# Reading an Acidic, Greasy Protein Surface Through Substitutions

How do you hold on to a surface that is greasy in one place and strongly charged in the next? That is the problem at this site on an N-acetyltransferase domain-containing protein from Eubacteriales, a member of a family that moves acetyl groups onto other molecules. A strand running from Val9 to Arg13 offers mostly aliphatic side chains. Beside it, a helix mixes the aromatics Phe111, Tyr115 and Phe121 with the acids Asp114, Asp118 and Glu122. Near the end of the chain, Phe171 sits between Asp169 and Asp172. A binder needs nonpolar side chains for the first kind of surface and positive charge for the second, each in the right place.

The binder is a small protein of 76 residues. An opening loop lies near the target's strand, and two helices, here called the first and second, supply most of the other contacts. Each candidate below carries one or more substitutions made on the current lead, and replaces it only if it comes out ahead. All of this is computed, not measured: a structure prediction model builds each complex, and how it scores the interface decides each call on binding.

Target sequence: MPDINLKAVLLVRLSEAELPDLEAFDCGDAEMNSFLKDEAYSEQESGMNSTILLYYQGELAAFCSVCCDSIPLSKKEREEEKIEAAYKVPAIKIARLGRAFKYKDYGVGSFLIDYVKDIAFELSASKVGVRFLTLDAYSGKEQYYSDKGFIRNEAMNKRMDGTVSMRADVFD

Starting binder sequence: DRIIFLNPENFAEEIERRIDRMSEYIRAIRNPEFRRRRIRRMARFMRKLLHYMGLDGEVRERIERRLDELERELSS

Predicted complex (target, then binder):
Amino acid sequence: MPDINLKAVLLVRLSEAELPDLEAFDCGDAEMNSFLKDEAYSEQESGMNSTILLYYQGELAAFCSVCCDSIPLSKKEREEEKIEAAYKVPAIKIARLGRAFKYKDYGVGSFLIDYVKDIAFELSASKVGVRFLTLDAYSGKEQYYSDKGFIRNEAMNKRMDGTVSMRADVFD
Amino acid sequence: DRIIFLNPENFAEEIERRIDRMSEYIRAIRNPEFRRRRIRRMARFMRKLLHYMGLDGEVRERIERRLDELERELSS
């Protein structure tokens, strides 16, 4: 697996300047491709999420869209996390994560996850309560996120779309 | 106008500014267990960035010394 070279990386927030680059982005998932091309900018303008783009060697290689969320934790989960009686625990959700097919083995997704976790860490230090990253893993992707430190949210795992709700501790 | 989160041209300066900002927030934490956890987590991420950028020489050594100093100060 090739190692990411951060000297070749540019991370930017989606703006008008990047719109021409979105047409060619292909992660192998038509719904994800069309979200980025057709929905991400307008959703960002309306405050529904914020989209981060990763360019590698001048080519759009990955994106993720993040928003605020909260996670209900069961009594057992709260005991394991040593969190007192909060019904819902504050989180930053990775709502979308797409890796260009050409770059799928470059670790660009893992780096974006690390970067978002560090954003959440800084927010938690001075701006807003954030304890976890959260996401909904599609069928077949649970192990991918487990390898990145996510664990399953037992209280939330009744998804009609076949996804598994997961969390990662911002302070880990 | 573009908002650039990570640009290799100014990477070392941006790391140093972020270390300074985050250390100020972490120093204000009164509970020593929480403070220790935060400084160790911050330092771990910064060292990961230094590794992936391939920084070396005096710049890398300066940042590593700063991180070591902060961990000693704030893990007590």

1. Q: What happens with arginine 18 to tyrosine, methionine 22 to lysine and tyrosine 25 to alanine in the first helix, plus tyrosine 52 to alanine in the second? A: This candidate is much less likely to bind, by the model, and the current lead stays. In the lead, Arg18 forms salt bridges with the target's Asp118 and Glu122, Met22 rests against Phe121 and Glu122, and Tyr25 covers Ala125 and Ser126. Tyr52 sits against the target's Leu6 and pairs with it backbone to backbone. The model cannot place the new binder reliably, so there are no new contacts to read. Alanine at 25 and 52 takes away a good deal of contact surface, which may contribute, but the four substitutions cannot be separated.

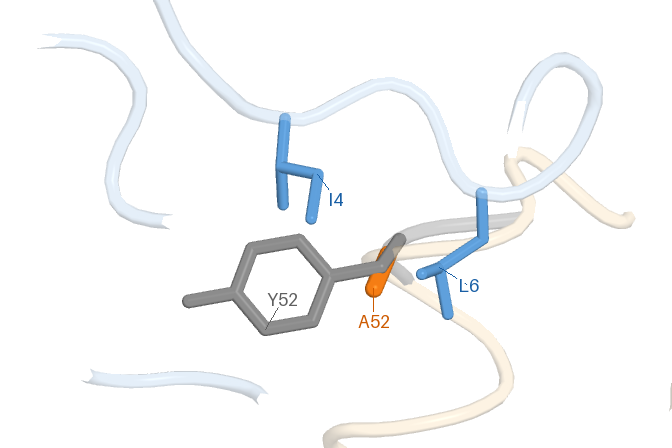
Tyrosine 52 to alanine, with the old side chain gray, the new one orange and the target's Ile4 and Leu6 blue, drawn on the earlier design's pose. Dashes in these pictures mark polar contacts in a single prediction; a bond that most other predictions lack is treated as absent in the text.

2. Q: What do isoleucine 4 to alanine, phenylalanine 5 to proline and proline 8 to methionine do in the loop, alongside lysine 48 to glutamate in the second helix? A: By the model, this one is much less likely to bind, so the current lead is unchanged. Before the change, the binder's Ile4 touches the target's Val12, Phe5 fills space against Leu11 and Tyr115, and Lys48 forms a salt bridge with Asp114. Pro8 has only a loose brush with Lys7. Again the predicted placement is too uncertain to give new contacts. Two nonpolar loop side chains shrink and a positive charge turns negative near an acid, and any of these could plausibly hurt.

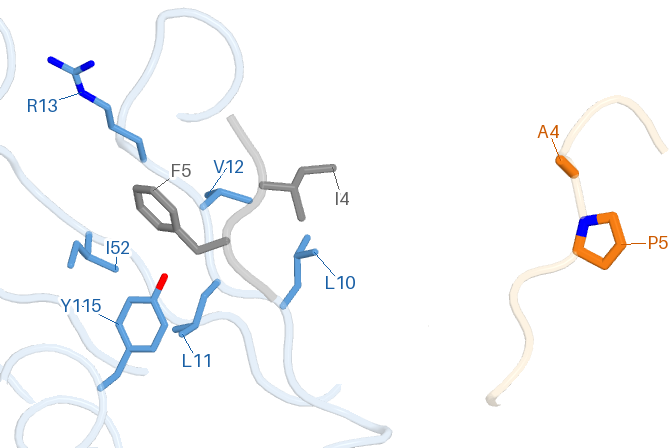
Phenylalanine 5 to proline and isoleucine 4 to alanine, near the target's Leu10, Leu11, Val12, Arg13, Ile52 and Tyr115, drawn on the earlier design's pose.

3. Q: How does the complex respond to arginine 21 to leucine in the first helix and lysine 48 to glutamate in the second? A: It is less likely to bind, by the model, and the current lead stays in place. Arg21 had a salt bridge with the target's Glu122, while Leu21 only grazes that residue. Glu48 now brings a negative charge close to the target's Asp114, where Lys48 had an attractive partner. The likely reason is electrostatic: both substitutions remove positive charge facing acids. The loop also loses Arg2's salt bridge with Glu18 and Phe5's contacts with Leu11 and Tyr115, which the substitutions do not directly explain.

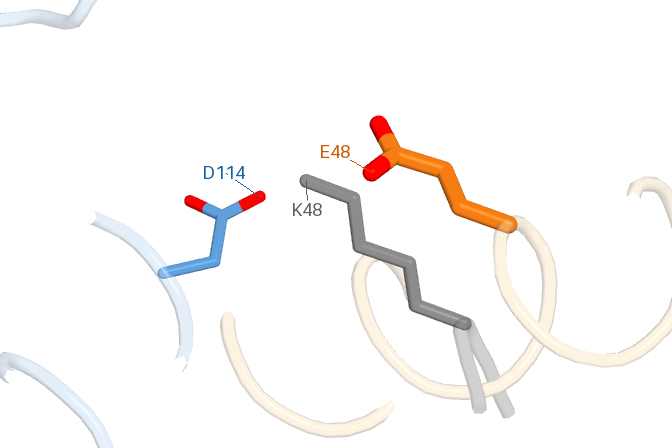
Lysine 48 to glutamate, beside the target's Asp114.

4. Q: What follows from arginine 2 to lysine and leucine 6 to tyrosine in the loop, tyrosine 25 to leucine in the first helix and tyrosine 52 to phenylalanine in the second? A: The model rates this candidate less likely to bind, and the current lead holds. Lys2 keeps the salt bridge with the target's Glu18, Tyr6 gains contact with Leu6, and Leu25 reaches Phe121, Glu122 and Ala125. The clear loss is at 52, where the phenylalanine has only slight contact with the target's Ile4, and both the packing and the backbone pairing with Leu6 are gone. That loss may outweigh the gains, though no candidate tests it alone.

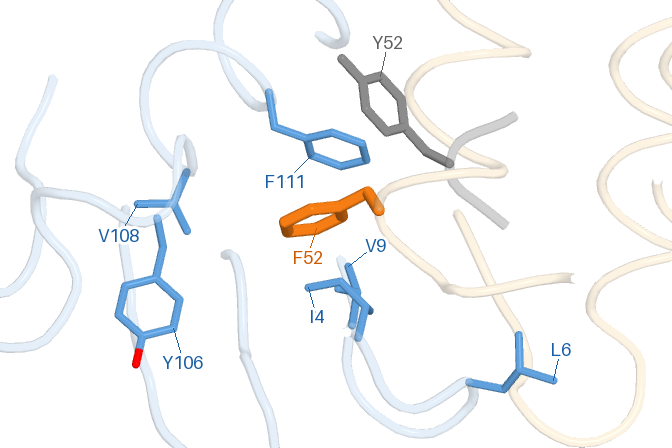
Tyrosine 52 to phenylalanine, near the target's Ile4, Leu6, Val9, Tyr106, Val108 and Phe111.

5. Q: Can isoleucine 3 to asparagine and leucine 6 to phenylalanine in the loop, with arginine 41 to tyrosine and methionine 42 to phenylalanine in the second helix, change the picture? A: Yes: the result is more likely to bind, by the model, and all four substitutions carry forward in the new lead. Asn3 hydrogen-bonds through its side chain to the backbone of the target's Val9 and Leu11, where Ile3 made only glancing contact. Phe6 settles against the target's Leu6, Tyr41 covers Lys117, Phe121 and Asp172, and Phe42 meets Phe121. Added aromatic surface beside nonpolar and aromatic neighbors is a reasonable explanation, but the credit is shared.

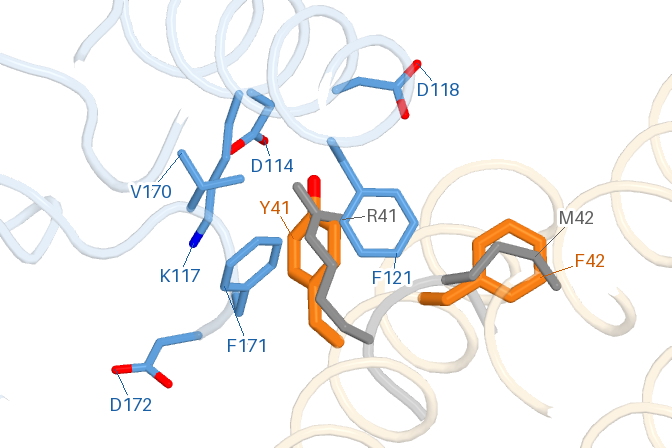
Arginine 41 to tyrosine and methionine 42 to phenylalanine, near the target's Asp114, Lys117, Asp118, Phe121, Val170, Phe171 and Asp172.

6. Q: What becomes of the current lead with phenylalanine 5 to glutamine in the loop and arginine 38 to tyrosine in the second helix? A: It becomes much less likely to bind, by the model, so neither substitution is kept. Phe5 had been nestled among the target's Leu6, Leu11, Phe111 and Tyr115, and Gln5 only skims Val9 and Leu10. Tyr38, by contrast, keeps the contacts with Phe121 and Phe171 and adds a hydrogen bond to Ser124. The contacts therefore point toward position 5, where a polar side chain is probably a poor match for nonpolar surroundings.

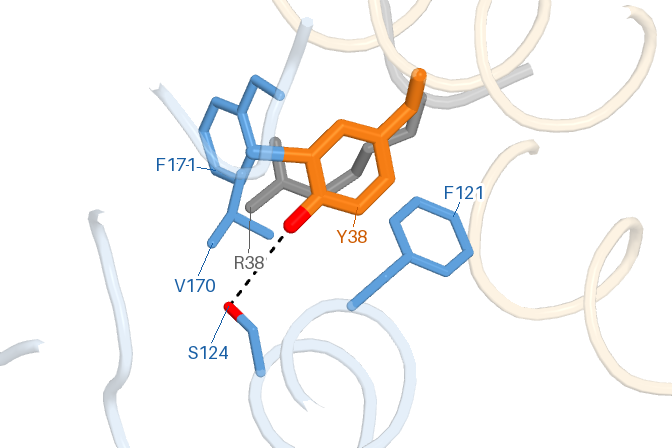
Arginine 38 to tyrosine, near the target's Phe121, Ser124, Val170 and Phe171.

7. Q: What do phenylalanine 5 to tyrosine in the loop and tyrosine 52 to leucine in the second helix do together? A: Together they make a binder the model considers more likely to bind, and both enter the new lead. Tyr5 stays against the target's Leu11 and Tyr115 and gains a hydrogen bond to Asp118. Leu52 touches Asp3, Ile4, Leu6 and Phe111 while keeping the backbone pairing with Leu6. Leucine's smaller nonpolar side chain may fit this spot better than a large ring, although the pair is not tested apart.

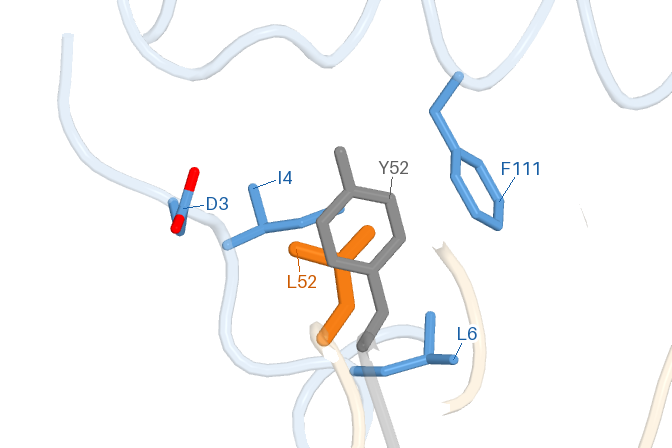
Tyrosine 52 to leucine, near the target's Asp3, Ile4, Leu6 and Phe111.

8. Q: How do arginine 2 to lysine and phenylalanine 6 to tryptophan in the loop, plus arginine 38 to lysine and leucine 52 to isoleucine in the second helix, fare as a set? A: Much less likely to bind is the model's call, and the current lead remains. Lys2 loses its partner Glu18, and Lys38 loses a salt bridge with Asp118 but keeps its other contacts. Trp6 lies against the target's Val9 and Leu11. Ile52 still reaches Phe111 and gains Val9, yet gives up Asp3, Ile4, Leu6 and the backbone pairing. Leucine and isoleucine are equally greasy, so side-chain shape may matter at 52, but this set cannot prove it.

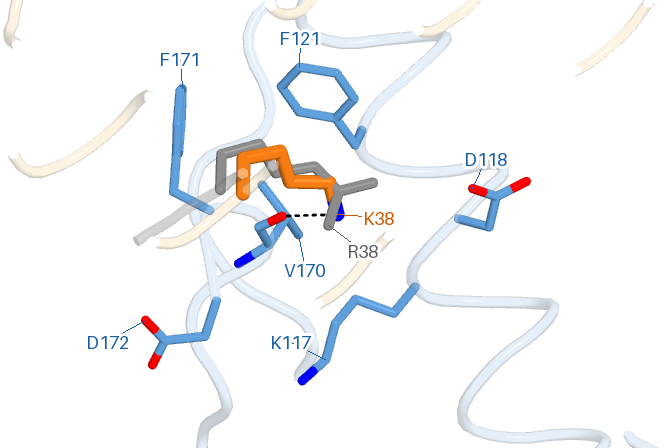
Arginine 38 to lysine, near the target's Lys117, Asp118, Phe121, Val170, Phe171 and Asp172.

9. Q: Does the second helix accept arginine 37 to tryptophan and methionine 53 to lysine? A: The model says this candidate is much less likely to bind, and the current lead stays as it was. Arg37 forms salt bridges with the target's Asp169 and Asp172, despite sitting near the like-charged Arg131. Trp37 merely brushes Phe171. Lys53 trades Met53's contacts with Leu6 and Lys7 for Asp3 and backbone pairing with Ile4 and Leu6, and the whole binder shifts. Losing a positive charge between two acids is a plausible cause, though the shift blurs the comparison.

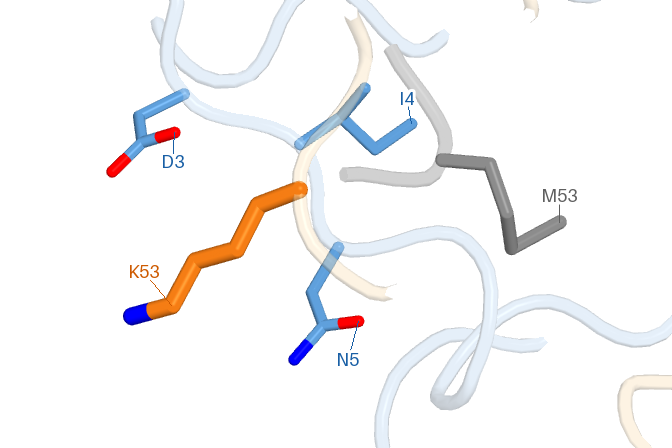
Methionine 53 to lysine, near the target's Asp3, Ile4 and Asn5, with the old binder laid onto the new pose.

10. Q: What is the effect of asparagine 3 to glutamine in the loop and lysine 48 to methionine in the second helix? A: There is essentially none: the candidate is about as likely to bind, by the model, and the current lead is retained. Asn3's side-chain hydrogen bond to the backbone of Val9 gives way to backbone pairing between Gln3 and the target's Arg13. Met48 loses the salt bridge with Asp114 and stays only loosely near it and Phe111. The loop finds other partners, with Tyr5 now pairing with Leu11 in place of Ile4, which may balance the losses.

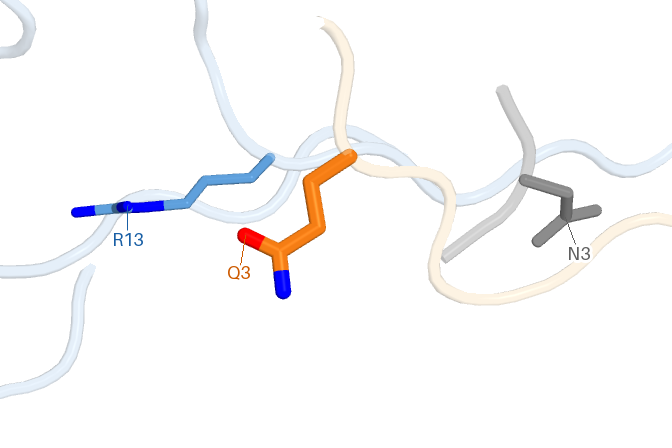
Asparagine 3 to glutamine, beside the target's Arg13, with the old binder laid onto the new pose.

11. Q: Is lysine a fair stand-in for arginine at position 2 in the loop and position 37 in the second helix? A: By the model, the candidate is neither more nor less likely to bind, and the current lead keeps its arginines. Lys2 leaves Glu18 and hovers near the target's Leu10, Leu11 and Val12. Lys37 still touches Asp172, but the salt bridges with Asp169 and Asp172 are no longer seen. Both positions remain positive near an acidic surface, and that may be enough to hold the prediction level.

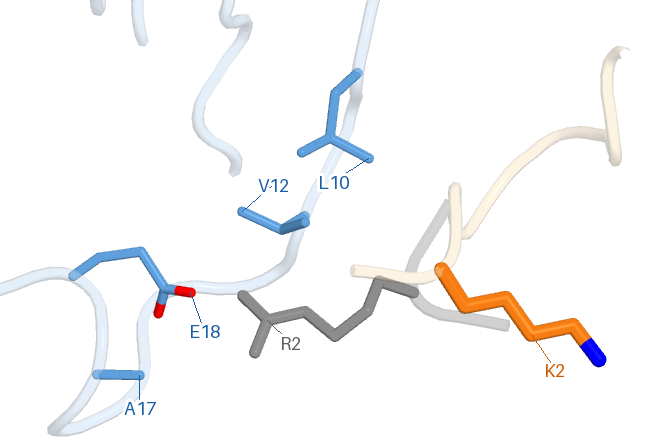
Arginine 2 to lysine, near the target's Leu10, Val12, Ala17 and Glu18.

12. Q: What changes with arginine 21 to lysine in the first helix and phenylalanine 34 to lysine, arginine 38 to alanine and phenylalanine 42 to leucine in the second? A: The odds of binding hardly move, by the model, and the current lead stays. Lys21 preserves the salt bridge with the target's Glu122, and Lys34 still lies against Phe171. Ala38 keeps contact with Phe121 and Phe171 but loses its salt bridge with Asp118 and its hydrogen bonds with Val170 and Phe171. Leu42 has no lasting contact, and Phe42 had little in this lead. Keeping the charge at 21 may help explain the steady result.

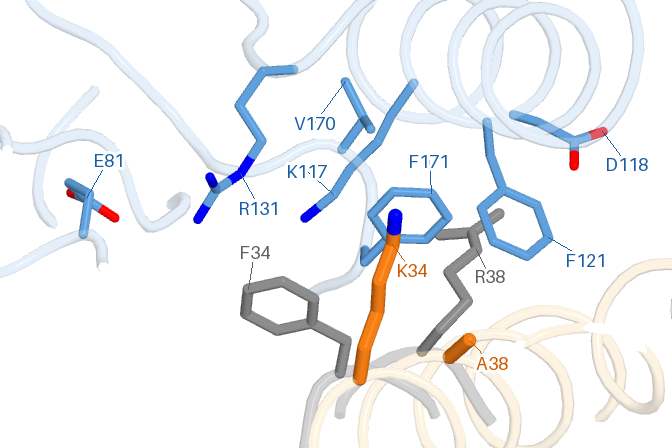
Arginine 38 to alanine and phenylalanine 34 to lysine, near the target's Glu81, Lys117, Asp118, Phe121, Arg131, Val170 and Phe171.

13. Q: How does the lead take phenylalanine 6 to leucine in the loop and tyrosine 41 to arginine in the second helix? A: It turns out less likely to bind, by the model, so both are dropped. Leu6 loses the contact Phe6 had with the target's Leu6. Arg41 looks busy, with a salt bridge to Asp118, contacts with Phe121, Phe171 and Asp172, and a hydrogen bond to the backbone of Val170. Meanwhile Asn3 and Ile4 lose contacts along the strand. The weaker loop may be the cost, but the contacts do not settle it.

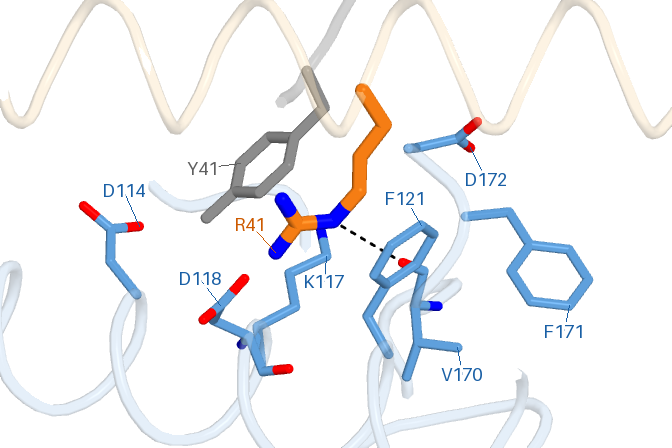
Tyrosine 41 to arginine, near the target's Asp114, Lys117, Asp118, Phe121, Val170, Phe171 and Asp172.

14. Q: What do phenylalanine 11 to histidine and isoleucine 26 to alanine, both in the first helix, do? A: They leave the binder less likely to bind, by the model, and the current lead stands. Phe11 had touched the target's Leu6 and Ile26 had rested on Phe121; neither replacement keeps a steady contact. Nearby, Met22, Tyr25 and Ile29 also lose some of theirs. A simple reading is that the helix gives up nonpolar surface at both places, with no way to apportion the loss.

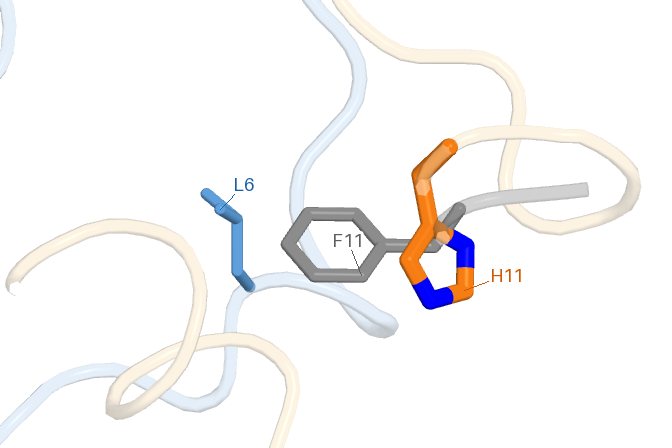
Phenylalanine 11 to histidine, beside the target's Leu6.

15. Q: What comes of tyrosine 5 to leucine in the loop and phenylalanine 45 to arginine in the second helix? A: The candidate is more likely to bind, by the model, and both substitutions join the new lead. Leu5 gives up the hydrogen bond to Asp118 but pairs with the target's Leu11 through the backbone and packs against Leu11, Val12, Arg13, Ile52 and Tyr115. Arg45 stays against Asp114 and Asp118 and now forms salt bridges with both. The binder also shifts. A nonpolar side chain on the strand and a positive one between acids both make chemical sense, but their shares are unknown.

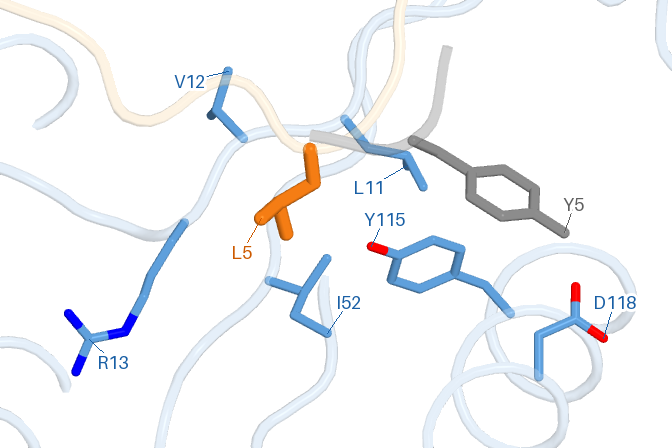
Tyrosine 5 to leucine, near the target's Leu11, Val12, Arg13, Ile52, Tyr115 and Asp118.

16. Q: Can the first helix do without its charges, with arginine 18 to leucine and arginine 21 to isoleucine? A: The model makes this binder less likely to bind, and the current lead keeps both arginines. Arg18 was only loosely near the target's Asp118 and Glu122, whereas Arg21 held a salt bridge with Glu122. Neither nonpolar replacement makes a steady contact. Phe11, Tyr25 and Ile29 gain some packing, but Tyr41 loses contacts with Asp118, Phe121 and Phe171. The lost positive charge beside acids is the likeliest reason.

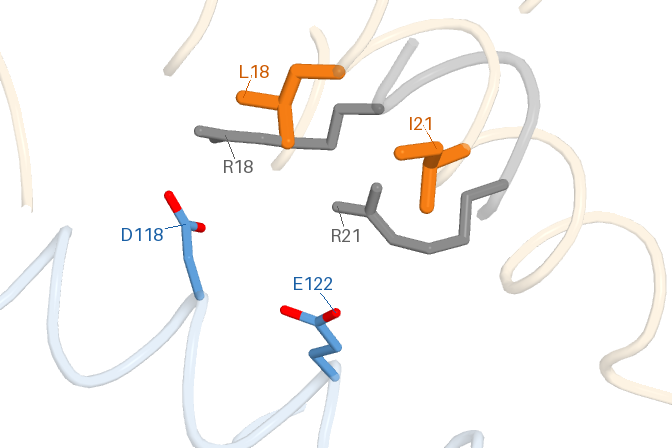
Arginine 18 to leucine and arginine 21 to isoleucine, near the target's Asp118 and Glu122.

17. Q: What happens with asparagine 3 to glutamine, isoleucine 4 to tyrosine and phenylalanine 6 to isoleucine in the loop, and arginine 37 to histidine in the second helix? A: The model finds it less likely to bind, and nothing is carried forward. On paper the loop looks well occupied: Gln3 holds the target's Arg13, Tyr4 reaches Leu10 and Val12, and Ile6 meets Leu11, Phe111 and Tyr115, though it leaves Leu6 and Val9. His37 hydrogen-bonds to Asp172 and the backbone of Phe171, but the salt bridges with Asp169 and Asp172 are lost. The contacts do not clearly explain the result.

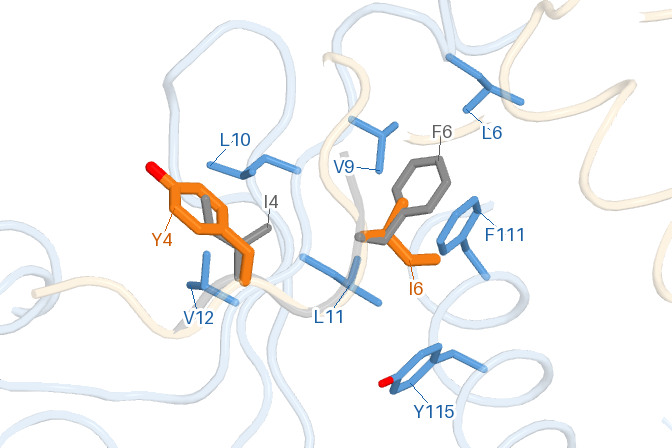
Phenylalanine 6 to isoleucine and isoleucine 4 to tyrosine, near the target's Leu6, Val9, Leu10, Leu11, Val12, Phe111 and Tyr115.

18. Q: And asparagine 3 to arginine and phenylalanine 6 to leucine in the loop, with arginine 37 to valine and tyrosine 41 to histidine in the second helix? A: This set is much less likely to bind, by the model, and the current lead remains. Arg3 keeps its backbone pairing but places a positive charge near the target's Arg13. Leu6 loses contact with the target's Leu6 and Val9, Val37 gives up both salt bridges for a faint touch on Phe171, and His41 no longer reaches Lys117 or Asp118. Misplaced and missing charge probably contributes, alongside the other changes.

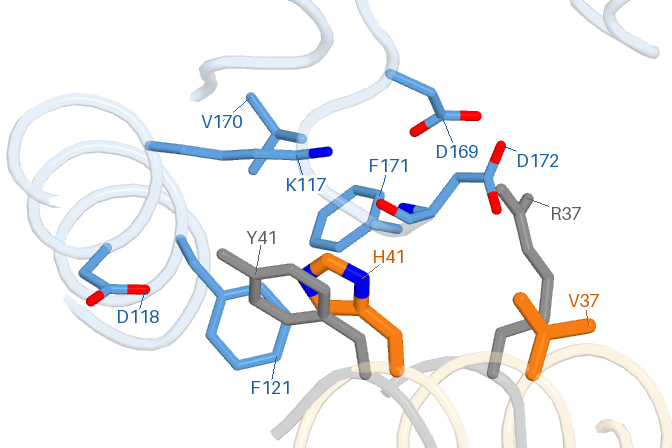
Tyrosine 41 to histidine and arginine 37 to valine, near the target's Lys117, Asp118, Phe121, Asp169, Val170, Phe171 and Asp172.

The overall best is therefore the lead set by candidate 15. Against the starting binder it carries Asn3, Leu5, Phe6, Tyr41, Phe42, Arg45 and Leu52, and it is much more likely to bind, by the model.

Final binder sequence: DRNILFNPENFAEEIERRIDRMSEYIRAIRNPEFRRRRIRYFARRMRKLLHLMGLDGEVRERIERRLDELERELSS

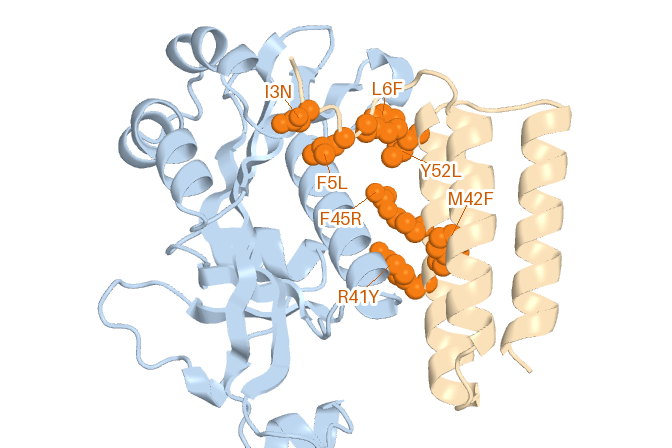
The whole final complex, with the target pale blue, the binder pale orange and the side chains that differ from the start shown as orange spheres.

What does this target want from a binder? Along the strand, the predictions favor a nonpolar side chain at position 5. Phenylalanine, tyrosine and leucine all appear in leads, with leucine in the last, while glutamine and proline appear only in candidates that fall far behind. Position 6 favors phenylalanine; tyrosine, tryptophan, leucine and isoleucine there all belong to sets that lose, though never alone. Position 3 seems to accept asparagine or glutamine, and a positive charge facing the target's Arg13 is best avoided. At position 52, leucine is favored, while alanine, phenylalanine and isoleucine each come with a loss.

Facing the acids, the predictions favor positive charge. Position 21 suits arginine or lysine near Glu122, and both nonpolar replacements accompany a loss. Arginine at 45 suits Asp114 and Asp118. At 37, arginine and lysine hold up near Asp169 and Asp172, whereas tryptophan, histidine and valine appear in weaker sets. Position 48 tolerates methionine, but glutamate puts negative charge near Asp114 and is better avoided. Around Phe121, the predictions favor keeping Ile26 and Tyr41, while position 38 looks more forgiving.

The broader lesson is to match each patch: nonpolar on the strand, positive by the acids. A longer list of contacts is not proof of a better binder, and since every candidate changes more than one residue, each of these preferences is a lead to test singly.